Mutating a nanobody against a PqqD family protein

The target is a PqqD family protein from a Lentisphaerota bacterium, possibly a single domain of it: MDIHYQRQVGVAARDVAGSCLLIPAGASARSVFTLNPTANHLWELLAEPQSADMLAQSLAESYRIGIDRARRDVAIFLSEMQARGLIKATPENGVASGAQKG

Our starting binder is a nanobody (VHH): QVKLQESGGGLVQPGESLTLSCAVSVRTLDNPGDGWYRQAPGKQREMVASITTDGTADYLDSVKGRFTVSRDNTKNTVKLQMNSLKPEDTAIYYCNAEMSGRFLSISYWGQGTQVTVSS

Folding the sequences together gives this model.
Amino acid sequence: MDIHYQRQVGVAARDVAGSCLLIPAGASARSVFTLNPTANHLWELLAEPQSADMLAQSLAESYRIGIDRARRDVAIFLSEMQARGLIKATPENGVASGAQKG
Amino acid sequence: QVKLQESGGGLVQPGESLTLSCAVSVRTLDNPGDGWYRQAPGKQREMVASITTDGTADYLDSVKGRFTVSRDNTKNTVKLQMNSLKPEDTAIYYCNAEMSGRFLSISYWGQGTQVTVSS
Repeated sequence: MDIHYQRQVGVAARDVAGSCLLIPAGASARSVFTLNPTANHLWELLAEPQSADMLAQSLAESYRIGIDRARRDVAIFLSEMQARGLIKATPENGVASGAQKG
Repeated sequence: QVKLQESGGGLVQPGESLTLSCAVSVRTLDNPGDGWYRQAPGKQREMVASITTDGTADYLDSVKGRFTVSRDNTKNTVKLQMNSLKPEDTAIYYCNAEMSGRFLSISYWGQGTQVTVSS
């Protein structure tokens, strides 16, 4: 079963003073997220559906790191982003899932 | 999910005191510090007080000596003791917590509590 991830609907992105800020949709903006450079790279890829392996391959190539480290970094990144509702998982049948894997 | 809830605002006379409290639901990331901000109508939000995890506090010059920020790590609360209140302290007061993960830095804000000092 191949899970793809993509940006959550309604998350605004801003480039402020060289930082990438994400502002999720809601009645009021009560949290503001700042992405580090690695997270911003992965966020840009998530404009299109991506599997964890696709993200890890891109990260390993762009940052010249080993694939096993890239897989671990991507897993942590996806976990942090899902926990904050900034991305969604899309199972093989295209149905978005709000559930997070522990 | 981290949630901030302010309480303790109200209407007071000049020279009176108020204590604001902010309940922080959970701290699951590295937390460099918490703060209190205020915003008067038509003005930009400004920092009033900040406090680090080790207890180092910093204050807006106009409130030094009158306001005291403190943390209770056991109860996950941040308090702002406001003494000798003046009409110019009238504003909505917001609690803020900064938290950092490996890939994200997160700024959380409360809904705000109104403080009104009548003239």

We number each chain sequentially, without an antibody numbering scheme. The site comprises a target strand, S31 to L35, flanked by loop residues R30 and N36, and a helical surface including T38, A39, D73, I76, F77, E80, M81 and R84. The nanobody's CDR3 runs along the strand, and backbone hydrogen bonds pair binder F103, S105, S107 and framework W109 with target N36, T34, V32 and R30, respectively.

All structures here are computer models, and every effect on binding is predicted from them rather than measured. We compare each mutant with the parent sequence, meaning the best design so far.

1. We begin in CDR3 with L104P+S105D+Y108N, and predicted affinity falls sharply. In the parent sequence, binder L104 lies against target F33 and L35, S105 pairs with T34, and Y108 rests on S31. The mutant has no reliable placement on the target. Proline lacks a backbone NH and could disrupt the strand, but we cannot separate its effect from the other two.

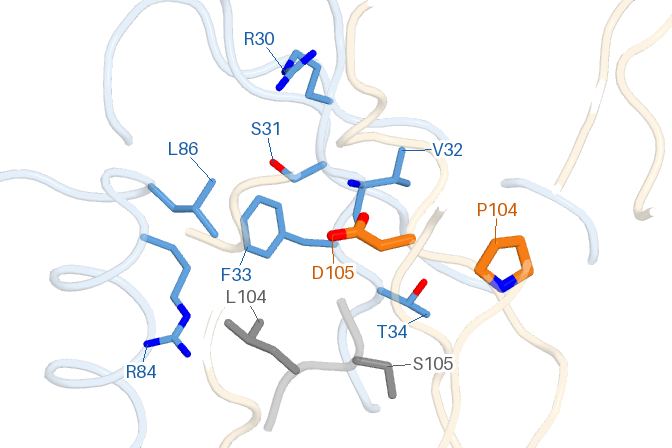
L104P and S105D laid onto the parent's pose near target R30 to T34, R84 and L86, with old side chains gray, new ones orange and target residues blue. These views use one predicted model apiece and draw its polar contacts as dashes; some don't hold up in repeat predictions, and the text doesn't count them.

2. L29P, in CDR1, is predicted to be deleterious. The leucine only grazes target R84, and the proline makes no consistent target contact. So small a loss hardly explains the result, though proline may also alter the shape of the loop.

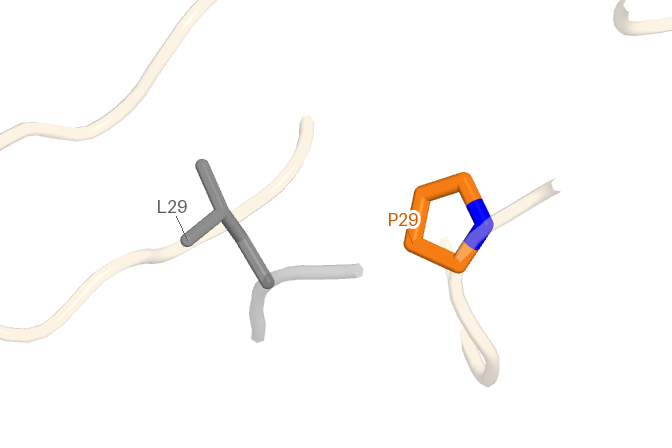
L29P, with the old binder laid onto the new pose and no target residue near enough to draw.

3. With R102E+F103A in CDR3, the modelled interface deteriorates. Binder R102 forms a salt bridge with target D73 and touches I76, while F103 nestles among T38, A39, D73, I76, F77 and E80. The mutant binds in a different position, with E102 against target R69 and A103 making backbone hydrogen bonds to N36, T38 and D73. Reversing the charge and removing the ring could each contribute to this shift.

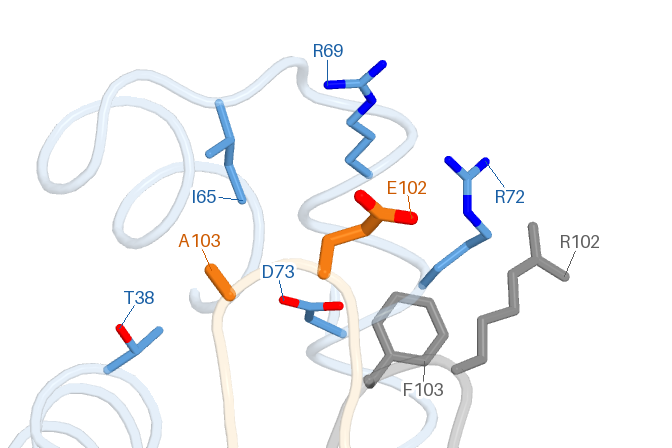
R102E and F103A, with the old binder laid onto the new pose, beside target T38, I65, R69, R72 and D73.

4. R102K+F103R+L104Y brings a steep fall in predicted affinity. No convincing complex emerges. Lysine retains the positive charge that faced target D73, but arginine puts a charge where the phenyl ring sat, and tyrosine adds bulk beside target F33 and L35. Any of these might be responsible.

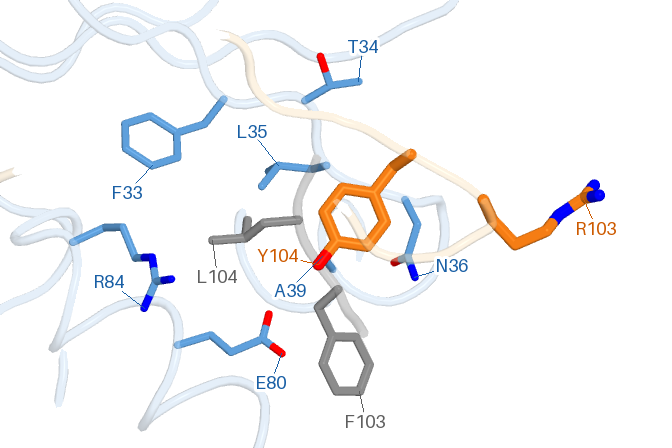
F103R and L104Y laid onto the parent's pose, near target F33 to N36, A39, E80 and R84.

5. The CDR3 mutation I106Q is predicted to be strongly deleterious. Isoleucine lies against target F33 and R84, and with glutamine the binding geometry becomes uncertain. Since this is a single mutation, we can infer that the spot prefers a nonpolar, strand-favoring side chain to a flexible amide.

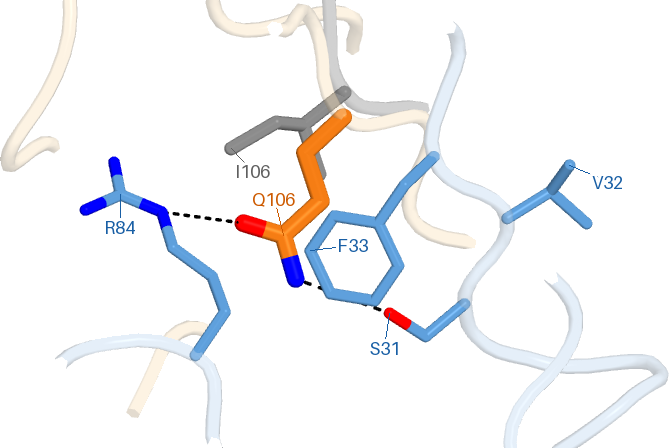
I106Q beside target S31, V32, F33 and R84.

6. Predicted affinity falls for L29Q+R102S+Y108L. Serine cannot reproduce the arginine's salt bridge with target D73, leucine replaces the aromatic ring over S31, and glutamine changes the marginal contact with R84. The lost charge is a plausible cause, but we have no dependable complex in which to check.

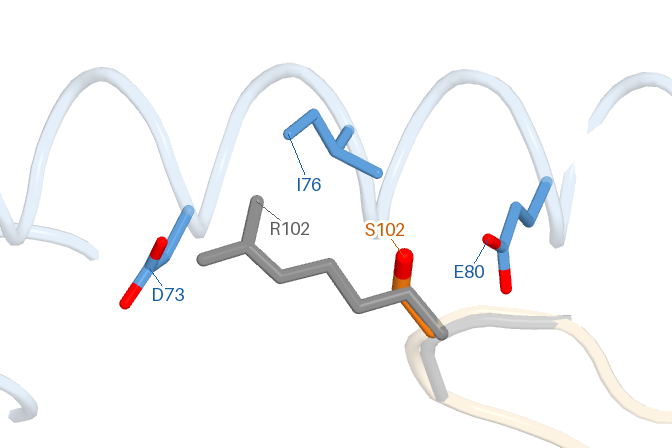
R102S near target D73, I76 and E80.

7. For L29I+F103H+S105Q, the modelled interface deteriorates. The mutant finds no well-defined position. Histidine is aromatic but smaller and more polar than phenylalanine, so it may suit target I76 and F77 less well. The longer side chain opposite target T34 and the CDR1 change remain suspects too.

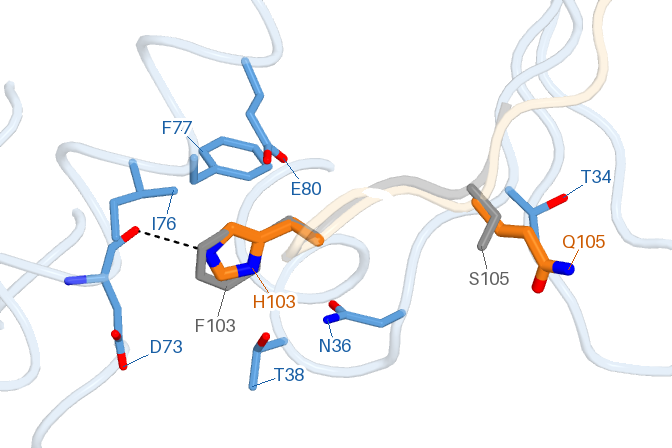
F103H and S105Q among target T34, N36, T38, D73, I76, F77 and E80.

8. Next comes S107F in CDR3, which is predicted to be deleterious. The serine pairs with target V32 through its backbone, as phenylalanine could in principle. Yet the complex can no longer be modelled with confidence, which suggests that a bulky ring is poorly accommodated here.

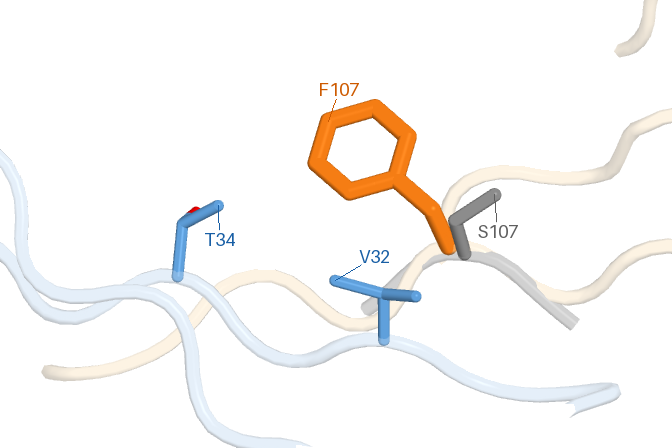
S107F beside target V32 and T34.

9. We try R102H+S105N+S107I, and predicted affinity falls. Histidine is shorter than arginine and mostly uncharged, making it a weaker candidate to pair with target D73. The serines opposite T34 and V32 both grow larger. The placement is unreliable, and the three effects are inseparable.

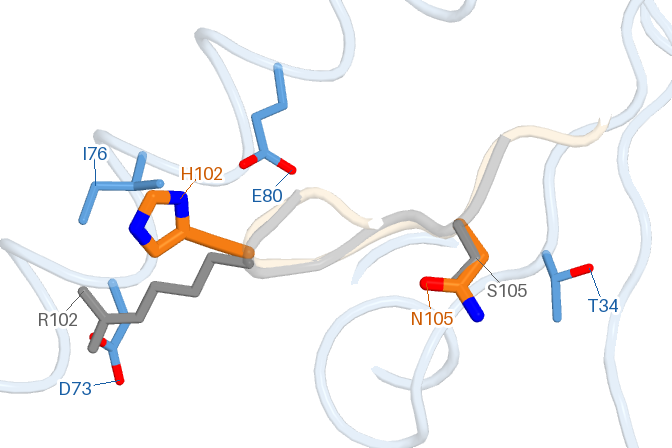
R102H and S105N near target T34, D73, I76 and E80.

10. The modelled interface deteriorates with L104T. Leucine reaches target F33 and L35, and its backbone bonds to E80. With threonine we get no trustworthy arrangement. A shorter, more polar side chain probably covers this hydrophobic patch less well.

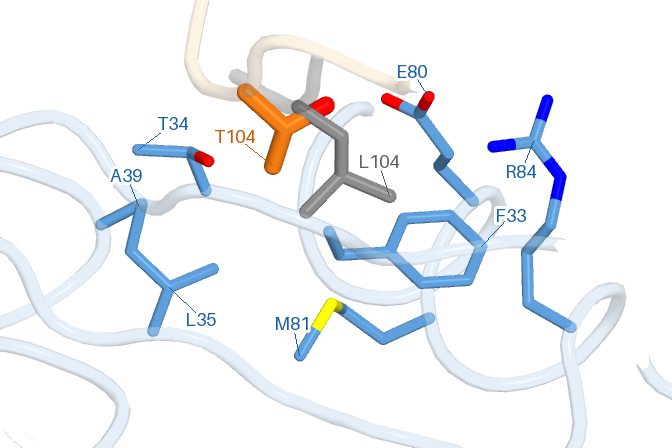
L104T among target F33, T34, L35, A39, E80, M81 and R84.

11. For F103L+I106V+S107Y, predicted affinity falls a long way. The first two mutations stay nonpolar but shrink the side chains facing target F77 and F33, respectively, and the mutant has no settled binding mode. Nonpolar character alone may be insufficient, although tyrosine also repeats the aromatic bulk that fared poorly at binder position 107.

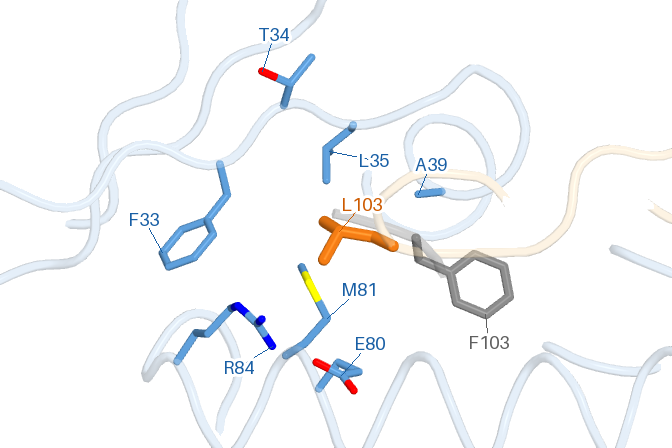
F103L with target F33, T34, L35, A39, E80, M81 and R84.

12. L104R+S107Q is predicted to be highly deleterious. Arginine brings a charge to the hydrophobic patch at target F33 and L35, not far from the positive R84, while glutamine lengthens the side chain opposite V32. The model cannot place the mutant reliably, so these remain chemical guesses.

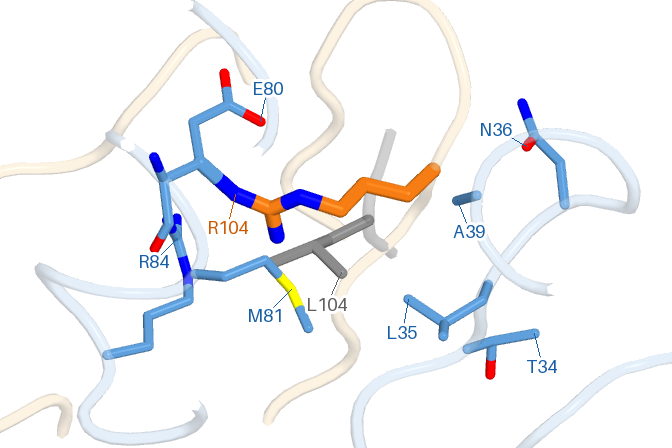
L104R among target T34, L35, N36, A39, E80, M81 and R84.

13. With F103Q+L104H, the modelled interface deteriorates severely. Two neighboring hydrophobic residues become polar, one facing target I76 and F77, the other F33 and L35. No clear complex forms in the model, consistent with a need for nonpolar packing here. We still have the starting design as our parent sequence.

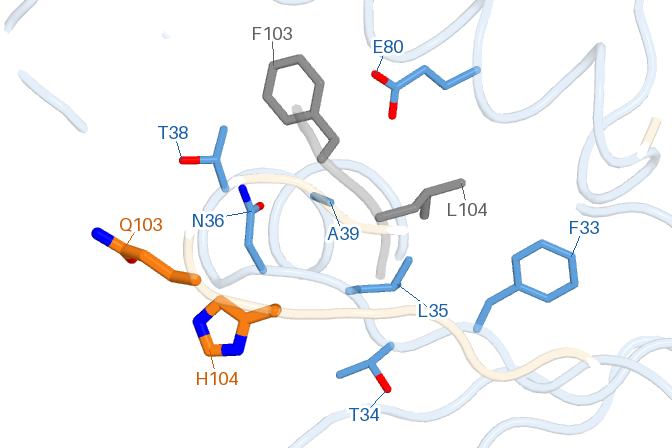
F103Q and L104H laid onto the parent's pose, near target F33 to N36, T38, A39 and E80.

14. S105T+S107D is predicted to be beneficial, and becomes the parent sequence. Both residues keep their backbone pairing, T105 with target T34 and D107 with V32. Elsewhere, binder L29 settles against target R84, while L104 loses contact with L35. Threonine favors strands and aspartate is compact, which may help preserve the pairing, but the contacts do not tell us which mutation brings the gain.

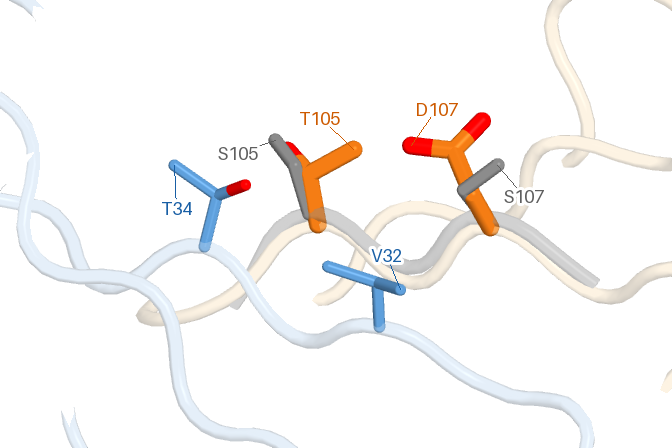
S105T and S107D beside target V32 and T34.

15. With F103A on this new parent sequence, predicted affinity falls sharply. Alanine keeps the backbone bonds to target N36 and E80, but of the ring's packing partners only F77 remains. Binder R102 also loses its salt bridge with D73, although L104 regains L35. We infer that the ring both fills this site and helps position its neighbor, so F103 stays.

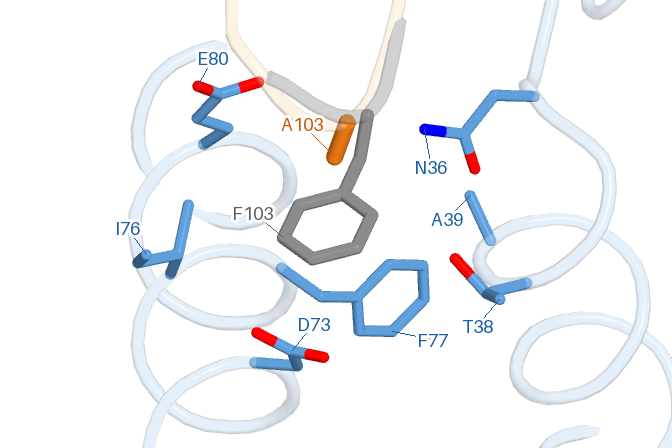
F103A among target N36, T38, A39, D73, I76, F77 and E80.

16. The modelled interface improves with A57I+E98Q+G101L, and we carry all three forward. Position 57 in CDR2 and position 98 in CDR3 have no consistent target contact before or after. Binder G101 only brushes target E80, whereas L101 rests against it, and L29 gives up its packing with R84. The added leucine surface is the visible candidate, but the other two could act indirectly through the binder's shape or charge.

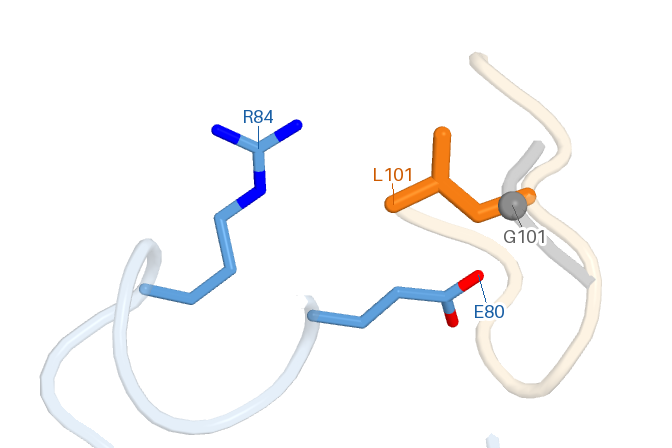
G101L beside target E80 and R84.

17. M99Q, in CDR3, raises predicted affinity and is kept. Methionine and glutamine both make only glancing contact with target R84, so the contacts do not explain the gain. A polar amide may simply suit this peripheral position better.

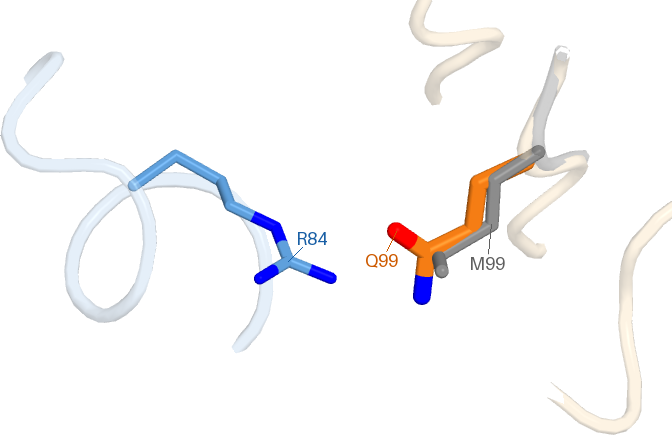
M99Q near target R84.

That mutant is our best design overall: QVKLQESGGGLVQPGESLTLSCAVSVRTLDNPGDGWYRQAPGKQREMVASITTDGTIDYLDSVKGRFTVSRDNTKNTVKLQMNSLKPEDTAIYYCNAQQSLRFLTIDYWGQGTQVTVSS

It carries A57I+E98Q+M99Q+G101L+S105T+S107D, with a confidently modelled interface and a predicted affinity far above that of the start. The backbone pairing is intact, and binder L104 now lies against target L35, E80 and M81.

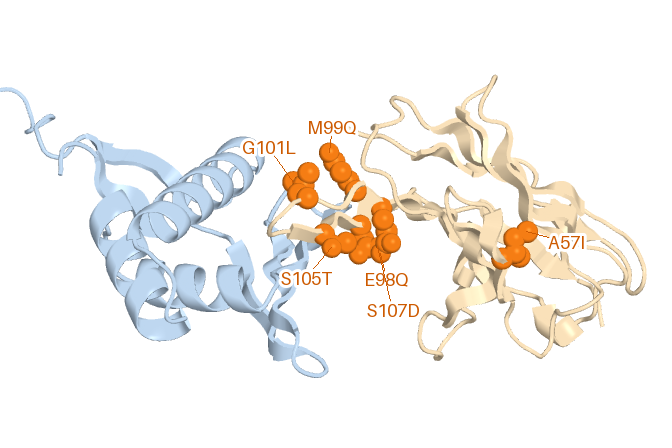
The final complex, with the target pale blue, the binder pale orange and the side chains that differ from the start as orange spheres.

So what does this target want? The predictions favor a CDR3 that pairs backbone to backbone with target R30, V32, T34 and N36, and presents well-fitting hydrophobic side chains beside that strand. They favor phenylalanine at binder 103 against the helices, leucine at 104 by target L35, and isoleucine at 106 against F33 and R84. Arginine at binder 102 supplies the salt bridge to target D73, despite the nearby positive R69, though it was never changed alone. Y108, also never changed alone, covers target S31.

At binder 105 and 107, the predictions favor compact, polar side chains, with threonine and aspartate supported as a pair. At the periphery they favor glutamine at 99, and leucine at 101 together with I57 and Q98. They argue against shrinking F103, making 104 or 106 polar, placing a bulky ring at 107, or putting proline at 29.